Engineer: The target is a bacterial Roadblock/LAMTOR2 domain-containing protein: MSFETILRSLVDEGKGILGAALMESDGIPIEQALAEPSDADDLLGGDLTVAGAEFGRILSEVAKASDAIGGGGVSEIVIGLARLSLVFARVEEEVVLVVALRPEGNLGQARYLMRRSLMAIRQEL

The starting binder is a nanobody: DVQLQESGGGLVQAGGSLRLSCAASGSISSFIVMGWWRQAPGKEREFVARILNGTRTKLADSVKGRFTISIDSAENTLALQMNRLKPEDTAVYYCFANSKPKYWGQGTQVTVSS

Predicted starting complex, target first:
Amino acid sequence: MSFETILRSLVDEGKGILGAALMESDGIPIEQALAEPSDADDLLGGDLTVAGAEFGRILSEVAKASDAIGGGGVSEIVIGLARLSLVFARVEEEVVLVVALRPEGNLGQARYLMRRSLMAIRQEL
Amino acid sequence: DVQLQESGGGLVQAGGSLRLSCAASGSISSFIVMGWWRQAPGKEREFVARILNGTRTKLADSVKGRFTISIDSAENTLALQMNRLKPEDTAVYYCFANSKPKYWGQGTQVTVSS
């Protein structure tokens, strides 16, 4: 199994998923899959690398905040934006899975598919 | 298919050092994940170290501060520098690379005597 195959399956099965990406915790890309090639208008720069670069620092800050209140490790972050939602799930300490979802997409399904994918991704690390 | 070949194993006294190398049949810089696992007699294979995208490293807690993982671009090899070796480090060390799919080497024996 490859990272691309895992991500492709997630994107193809989910409703309203614009793309999925695997990245290092600081936003450096590992792999991604997009629902439509070159769907730049829906992904703020054409793919998920821009979102990864911009939000990687925010993920670190959320982890620090959770530590400060004794909340433990951060497993998931959902960010609802005007044009899309971003769902981040921690694969390992240094690896994050992100999904971009249309506003009318099914968030519950997306979260389920992401959790299911974590096991397969971890086996490839 | 990617072929991986470990070298550098052997017998060493406790407190000593060894450097393992893993040669790959393709360009090592193109692999997403490379690393080392080990298996002691009668135990499950255990994570030792990995390097992600050629830059980000992770080491098992049991070897932090003693082992270093690196890529030698000039030699096209993955290296594991093992310092302050303990008898508990005795195992067969396997190189792996994830290049769709994941590949394993045949292993190199490391034996640390007291």
């Amino acid at each position: 199994m490859s990272f691309e195959t895992i991500l492709r399956s997630l994107v193809d099965e989910g409703k309203g998923i614009l793309g999925a990406a695997l990245m290092e915790s600081d936003g450096i890309p590992i792999e991604q899959a997009l629902a439509e090639p070159s769907d730049a208008d829906d992904l703020l720069g054409g793919d998920l690398t821009v979102a990864g670069a911009e939000f990687g620092r925010i993920l670190s800050e959320v982890a620090k905040a959770s530590d400060a209140i004794g909340g433990g490790g951060v497993s998931e972050i959902v960010i609802g934006l005007a044009r899309l939602s971003l769902v981040f799930a921690r694969v390992e300490e240094e690896v994050v899975l992100v999904v971009a979802l249309r506003p009318e997409g099914n968030l519950g399904q997306a979260r389920y598919l992401m959790r299911r994918s974590l096991m397969a991704i971890r086996q490839e690390l | 298919d990617v072929q991986l070949q470990e070298s550098g194993g052997g017998l060493v006294q406790a407190g000593g050092s060894l450097r393992l190398s893993c040669a790959a049949s393709g360009s090592i810089s193109s692999f997403i994940v490379m690393g080392w696992w080990r298996q002691a007699p009668g135990k499950e294979r255990e994570f030792v170290a990995r390097i992600l995208n050629g830059t980000r490293t992770k080491l098992a807690d049991s070897v932090k501060g003693r082992f270093t993982i690196s890529i030698d671009s000039a030699e096209n090899t993955l290296a594991l520098q093992m310092n302050r070796l303990k008898p508990e480090d005795t195992a067969v060390y396997y190189c792996f690379a994830n290049s769709k799919p994941k590949y394993w080497g045949q292993g190199t024996q490391v034996t640390v005597s007291s």

Numbering is sequential along each chain. What is the site like?

Analyst: It spans the target's first residues, Met1 to Glu4, and its last, Gln123 to Leu125. Neighbouring strands and loops add acidic Glu24, Asp26, Glu31, Glu92 and Glu94, and nonpolar Ile28, Pro29, Ile30 and Val95. The starting nanobody has no reliable pose on the target. All structures and effects here are computed predictions, untested by experiment.

Engineer: Each candidate faces the incumbent, the best design so far. Does N98F, in CDR3, weaken or strengthen binding?

Analyst: It weakens predicted binding. An aromatic ring replaces a small amide, but neither version is placed with confidence, so contacts cannot explain the result.

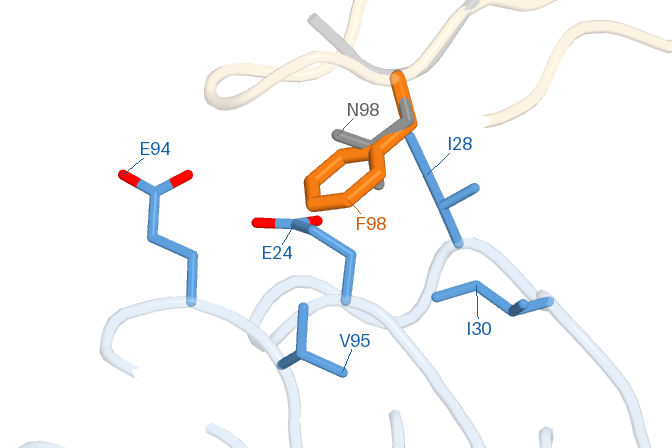
N98F, with the old binder laid onto the new pose, shows the old side chain in gray, the new in orange, and target Glu24, Ile28, Ile30, Glu94 and Val95 in blue. Dashes in these pictures mark polar contacts in a single prediction; the text follows the consensus of the predictions, so the two can differ.

Engineer: Is K100N, also in CDR3, a gain, a loss or neutral?

Analyst: A large predicted gain, and it becomes the incumbent. A well-defined pose emerges, with binder Asn100 against target Ser2 and Phe3. It hydrogen-bonds to target Glu31 and the backbone of Phe3 and Glu4. A short amide probably fits the exposed backbone at the start of this helix better than a long lysine.

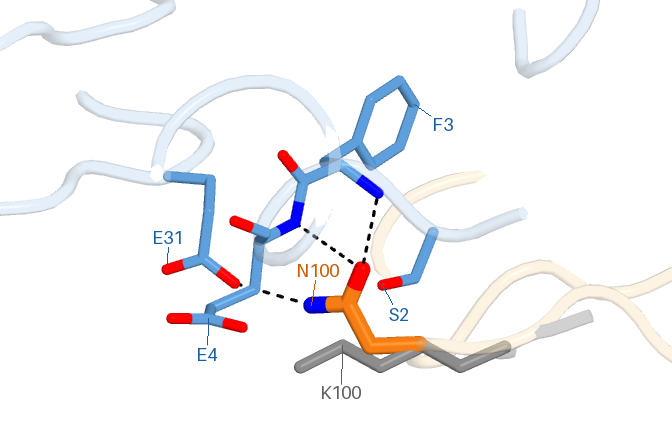
K100N with target Ser2, Phe3, Glu4 and Glu31.

Engineer: How would I32F, in CDR1, change the interaction?

Analyst: It would be expected to weaken it greatly. Binder Ile32 rests against target Phe3, while the phenylalanine version has no dependable pose. Both are hydrophobic, so the ring's size or shape may be the problem.

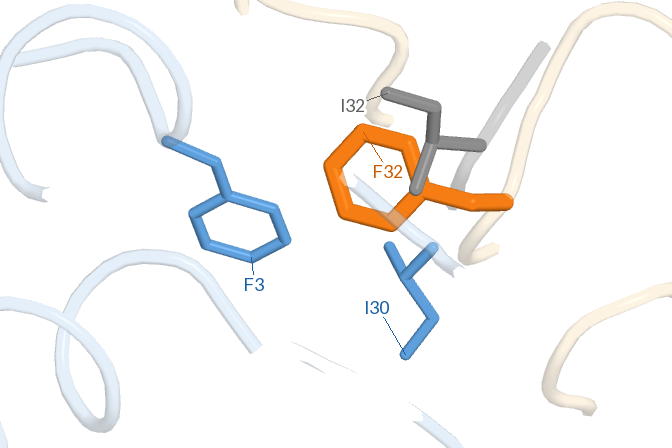
I32F with target Phe3 and Ile30.

Engineer: Relative to the incumbent, would N98D raise or lower binding?

Analyst: Lower it sharply, the prediction says. Binder Asn98 touches target Phe3 and hydrogen-bonds to both the backbone and side chain of Glu124. With aspartate the pose becomes uncertain, plausibly because it cannot donate hydrogen bonds and brings negative charge toward that glutamate.

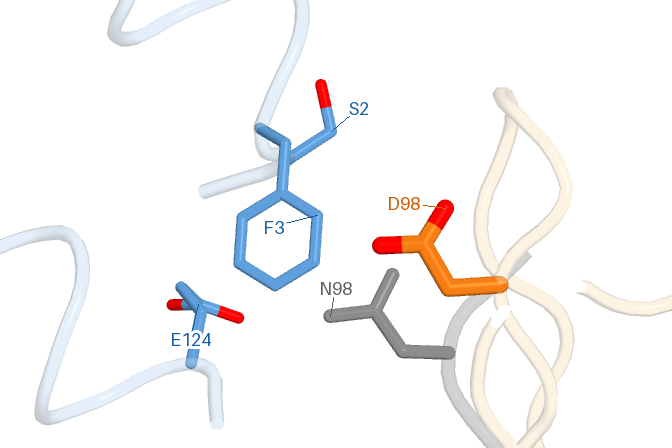
N98D with target Ser2, Phe3 and Glu124.

Engineer: Does N98E weaken or strengthen binding?

Analyst: It greatly weakens modelled binding, again leaving no reliable pose. Extra reach apparently cannot make an acid stand in for the amide facing target Glu124.

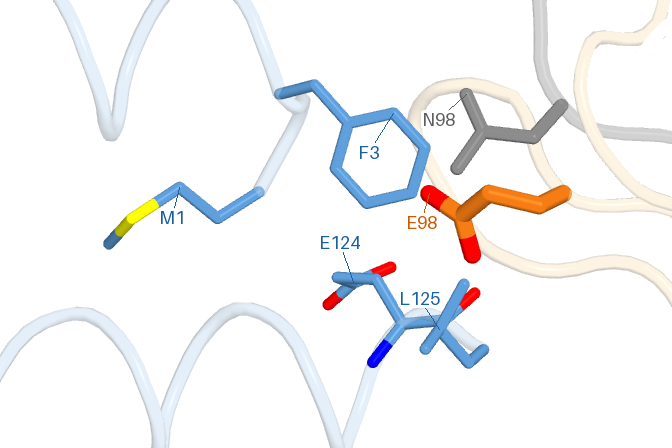
N98E with target Met1, Phe3, Glu124 and Leu125.

Engineer: Label F96Y, in CDR3, as gain, loss or neutral.

Analyst: A predicted gain, carried forward alongside K100N. Binder Phe96 only grazes target Leu125, whereas tyrosine sits against it and hydrogen-bonds to its backbone. The added hydroxyl seems to anchor the ring at the end of the target chain.

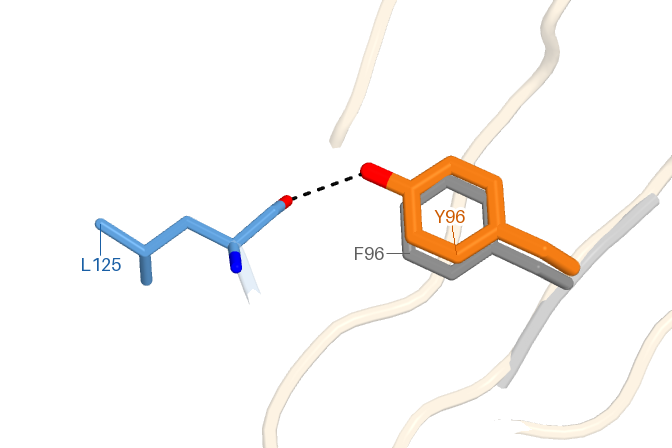
F96Y with target Leu125.

Engineer: How would N53L, in CDR2, change the interaction?

Analyst: It is predicted to weaken it. Binder Asn53 hydrogen-bonds to target Glu24 and the backbone of Pro29. Leucine lies against Glu24 but can form neither bond, probably a poor trade beside a charged group.

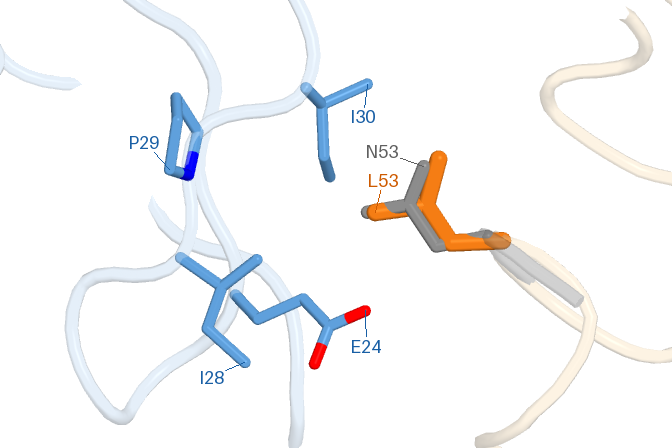
N53L with target Glu24, Ile28, Pro29 and Ile30.

Engineer: Would R50K, in CDR2, raise or lower binding?

Analyst: It is expected to lower it greatly. Binder Arg50 forms a salt bridge with target Glu92 and leans on Leu125. Lysine keeps the charge, yet the pose is no longer trustworthy, suggesting that arginine's reach and flat guanidinium group matter too.

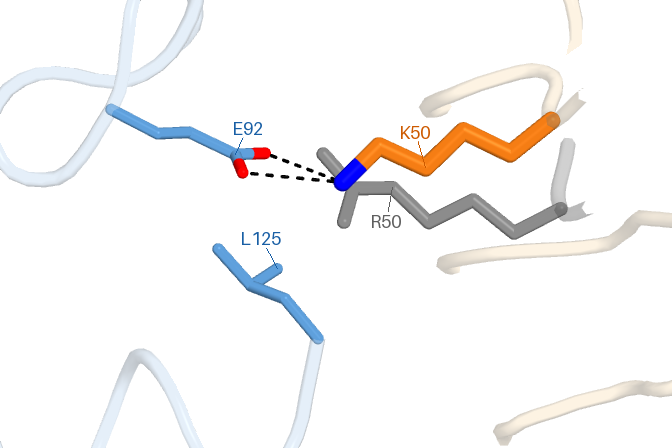
R50K with target Glu92 and Leu125.

Engineer: Does N100D weaken or strengthen binding?

Analyst: It weakens predicted binding. In this incumbent, Asn100 touches target Ser2 and hydrogen-bonds to the backbone of Phe3 and Glu4. Aspartate keeps all that and adds packing against Phe3, but puts negative charge near target Glu31. Repulsion is the likely cost.

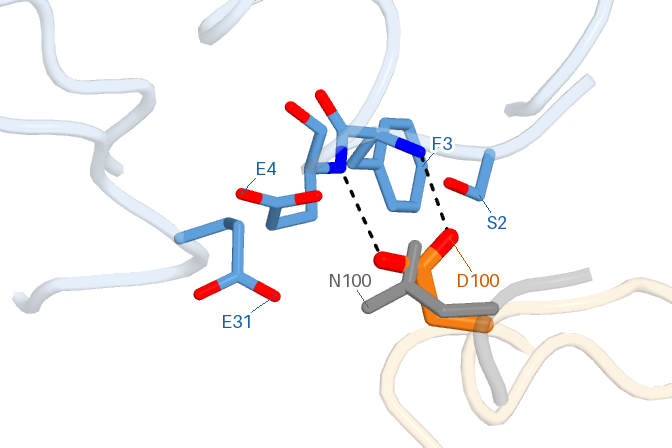
N100D with target Ser2, Phe3, Glu4 and Glu31.

Engineer: Is Y96I a gain, a loss or neutral?

Analyst: A computed loss. Binder Tyr96's packing and hydrogen bond with target Leu125 disappear, and isoleucine, probably too short, makes no lasting contact. Binder Asn98 also stops resting against target Phe3.

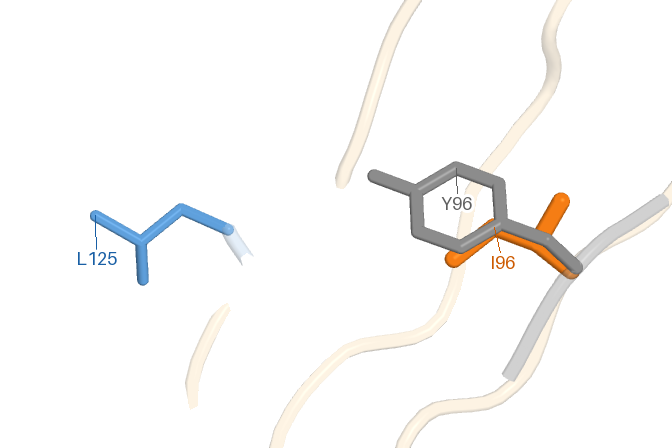
Y96I with target Leu125.

Engineer: How would T57Q, in CDR2, change the interaction?

Analyst: It is predicted to strengthen it, and the substitution joins K100N and F96Y in the incumbent. Neither threonine nor glutamine consistently touches the target, so the contacts leave this unexplained.

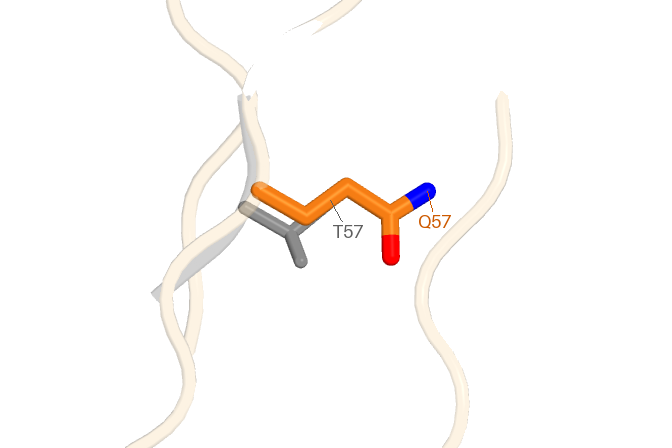
T57Q, with no target residue close enough to be drawn.

Engineer: Against that incumbent, would N53K raise or lower binding?

Analyst: Lower it greatly, as modelled. Lysine gives up the hydrogen bonds to target Glu24 and Pro29 and merely brushes Glu24. Target Glu94 also switches its salt bridge from binder Arg56 to Arg50. Even on an acidic surface, positive charge apparently cannot replace a well-placed amide.

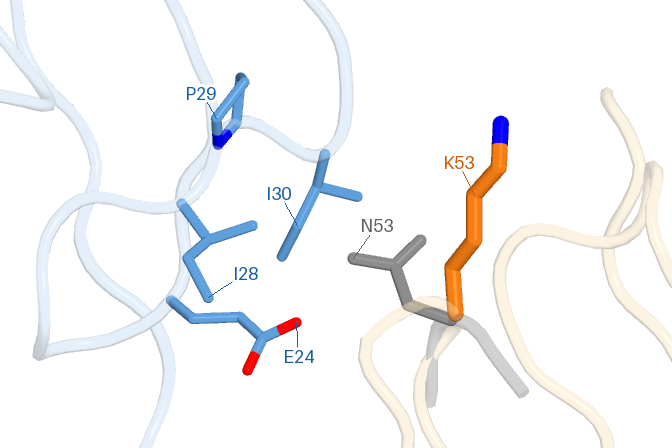
N53K with target Glu24, Ile28, Pro29 and Ile30.

Engineer: With T57Q present, does N53L weaken or strengthen binding?

Analyst: It weakens predicted binding, this time by a large margin. Leucine again exchanges the hydrogen bonds to target Glu24 and Pro29 for packing against Glu24. The contacts do not show why the penalty is bigger.

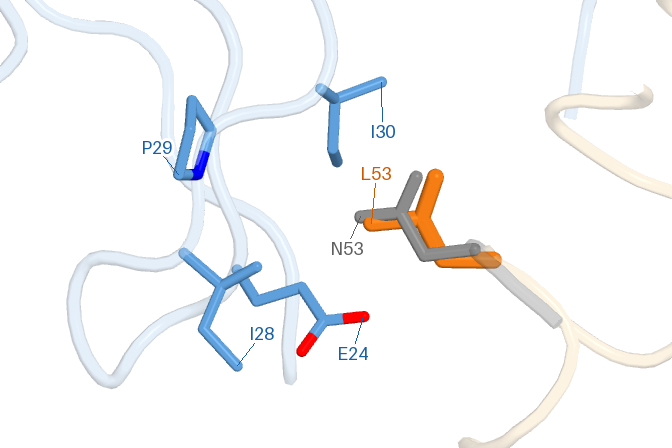
N53L with target Glu24, Ile28, Pro29 and Ile30.

Engineer: Label N53R as gain, loss or neutral.

Analyst: A large predicted loss. Arginine settles against target Ile30 instead of pairing with Glu24. Leucine, lysine and arginine all forfeit binder Asn53's hydrogen bonds, which suggests those bonds are what this position contributes.

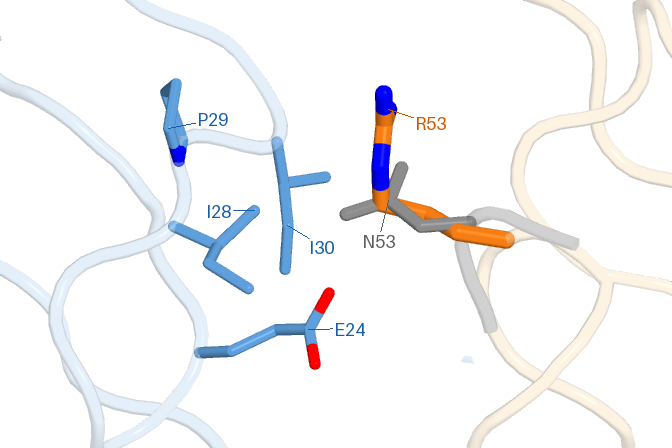
N53R with target Glu24, Ile28, Pro29 and Ile30.

Engineer: How would N98I change the interaction?

Analyst: It would be expected to weaken it severely, and no convincing pose remains. Isoleucine might suit target Phe3, but its side chain cannot donate hydrogen bonds to Glu124. Neither can phenylalanine, aspartate or glutamate, so the missing donor may be their shared weakness.

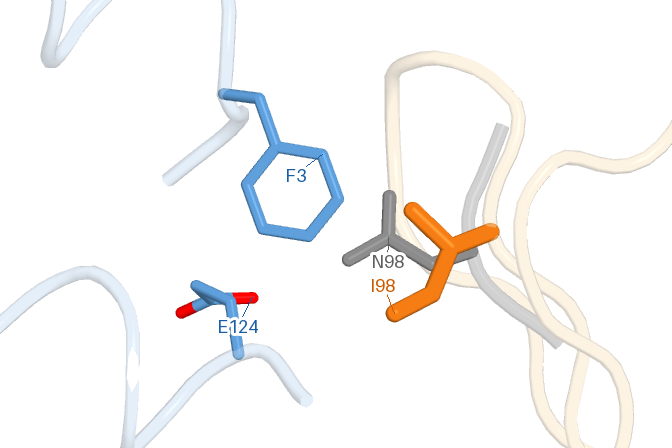
N98I with target Phe3 and Glu124.

Engineer: Would K58S, in CDR2, raise or lower binding?

Analyst: Lower it, according to the prediction. Binder Lys58 forms a salt bridge with target Glu92. Serine hydrogen-bonds to target Glu94 instead, and binder Arg56 loses its salt bridge to that residue. The neutral bond probably cannot repay the lost charge pairing.

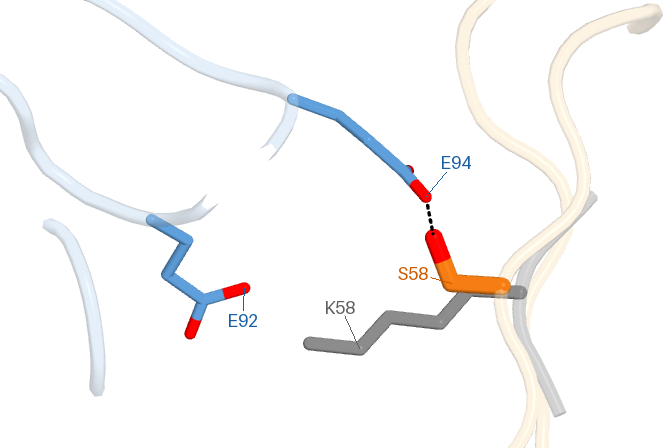
K58S with target Glu92 and Glu94.

Engineer: Does N100L weaken or strengthen binding?

Analyst: It greatly weakens computed binding, and the nanobody's placement becomes uncertain. Leucine cannot reproduce binder Asn100's hydrogen bonds to the backbone of target Phe3 and Glu4. Asparagine and aspartate support a pose while lysine and leucine do not, pointing to a need for a short hydrogen-bond acceptor.

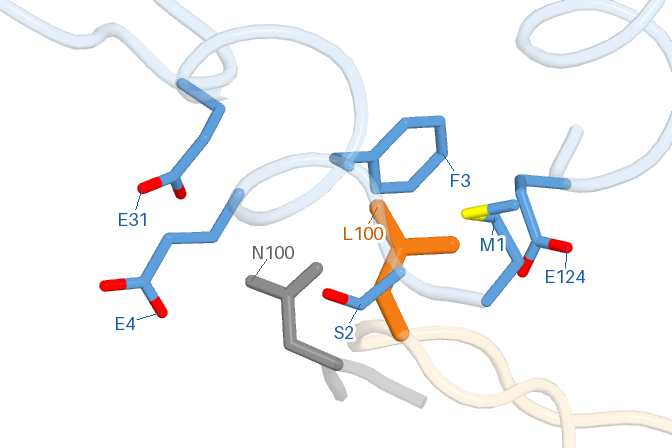
N100L, laid onto the earlier design's pose, with target Met1, Ser2, Phe3, Glu4, Glu31 and Glu124.

Engineer: Which design is best overall?

Analyst: The one carrying T57Q, F96Y and K100N, which has a confidently modelled interface and is predicted to bind far better than the start: DVQLQESGGGLVQAGGSLRLSCAASGSISSFIVMGWWRQAPGKEREFVARILNGTRQKLADSVKGRFTISIDSAENTLALQMNRLKPEDTAVYYCYANSNPKYWGQGTQVTVSS

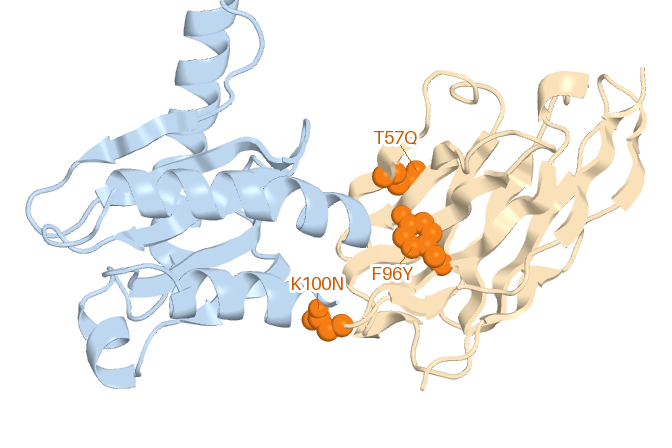
The whole final complex, with the target pale blue, the binder pale orange, and the T57Q, F96Y and K100N side chains as orange spheres.

Engineer: What does this target want from a binder?

Analyst: The predictions favor hydrogen bonds from CDR3 to both ends of the target chain. That means a short, neutral amide at binder position 100 for the backbone of target Phe3 and Glu4, another at 98 for target Glu124, and tyrosine at 96 for target Leu125. Binder Ile32 and Val33 supply aliphatic packing against target Phe3.

In CDR2, they favor asparagine at 53 for target Glu24 and Pro29, with arginine at 50 and lysine at 58 for target Glu92. Glutamine at 57 helps for no visible reason. Binder Arg56 pairs with target Glu24, Asp26 and Glu94, and binder Leu52 and Lys102 add further contacts, though no candidate varies these or Val33.

They argue against acids at binder positions 98 and 100, hydrophobic replacements for the interface asparagines, long basic side chains at 53, phenylalanine at 32, and shorter side chains at 50, 58 or 96.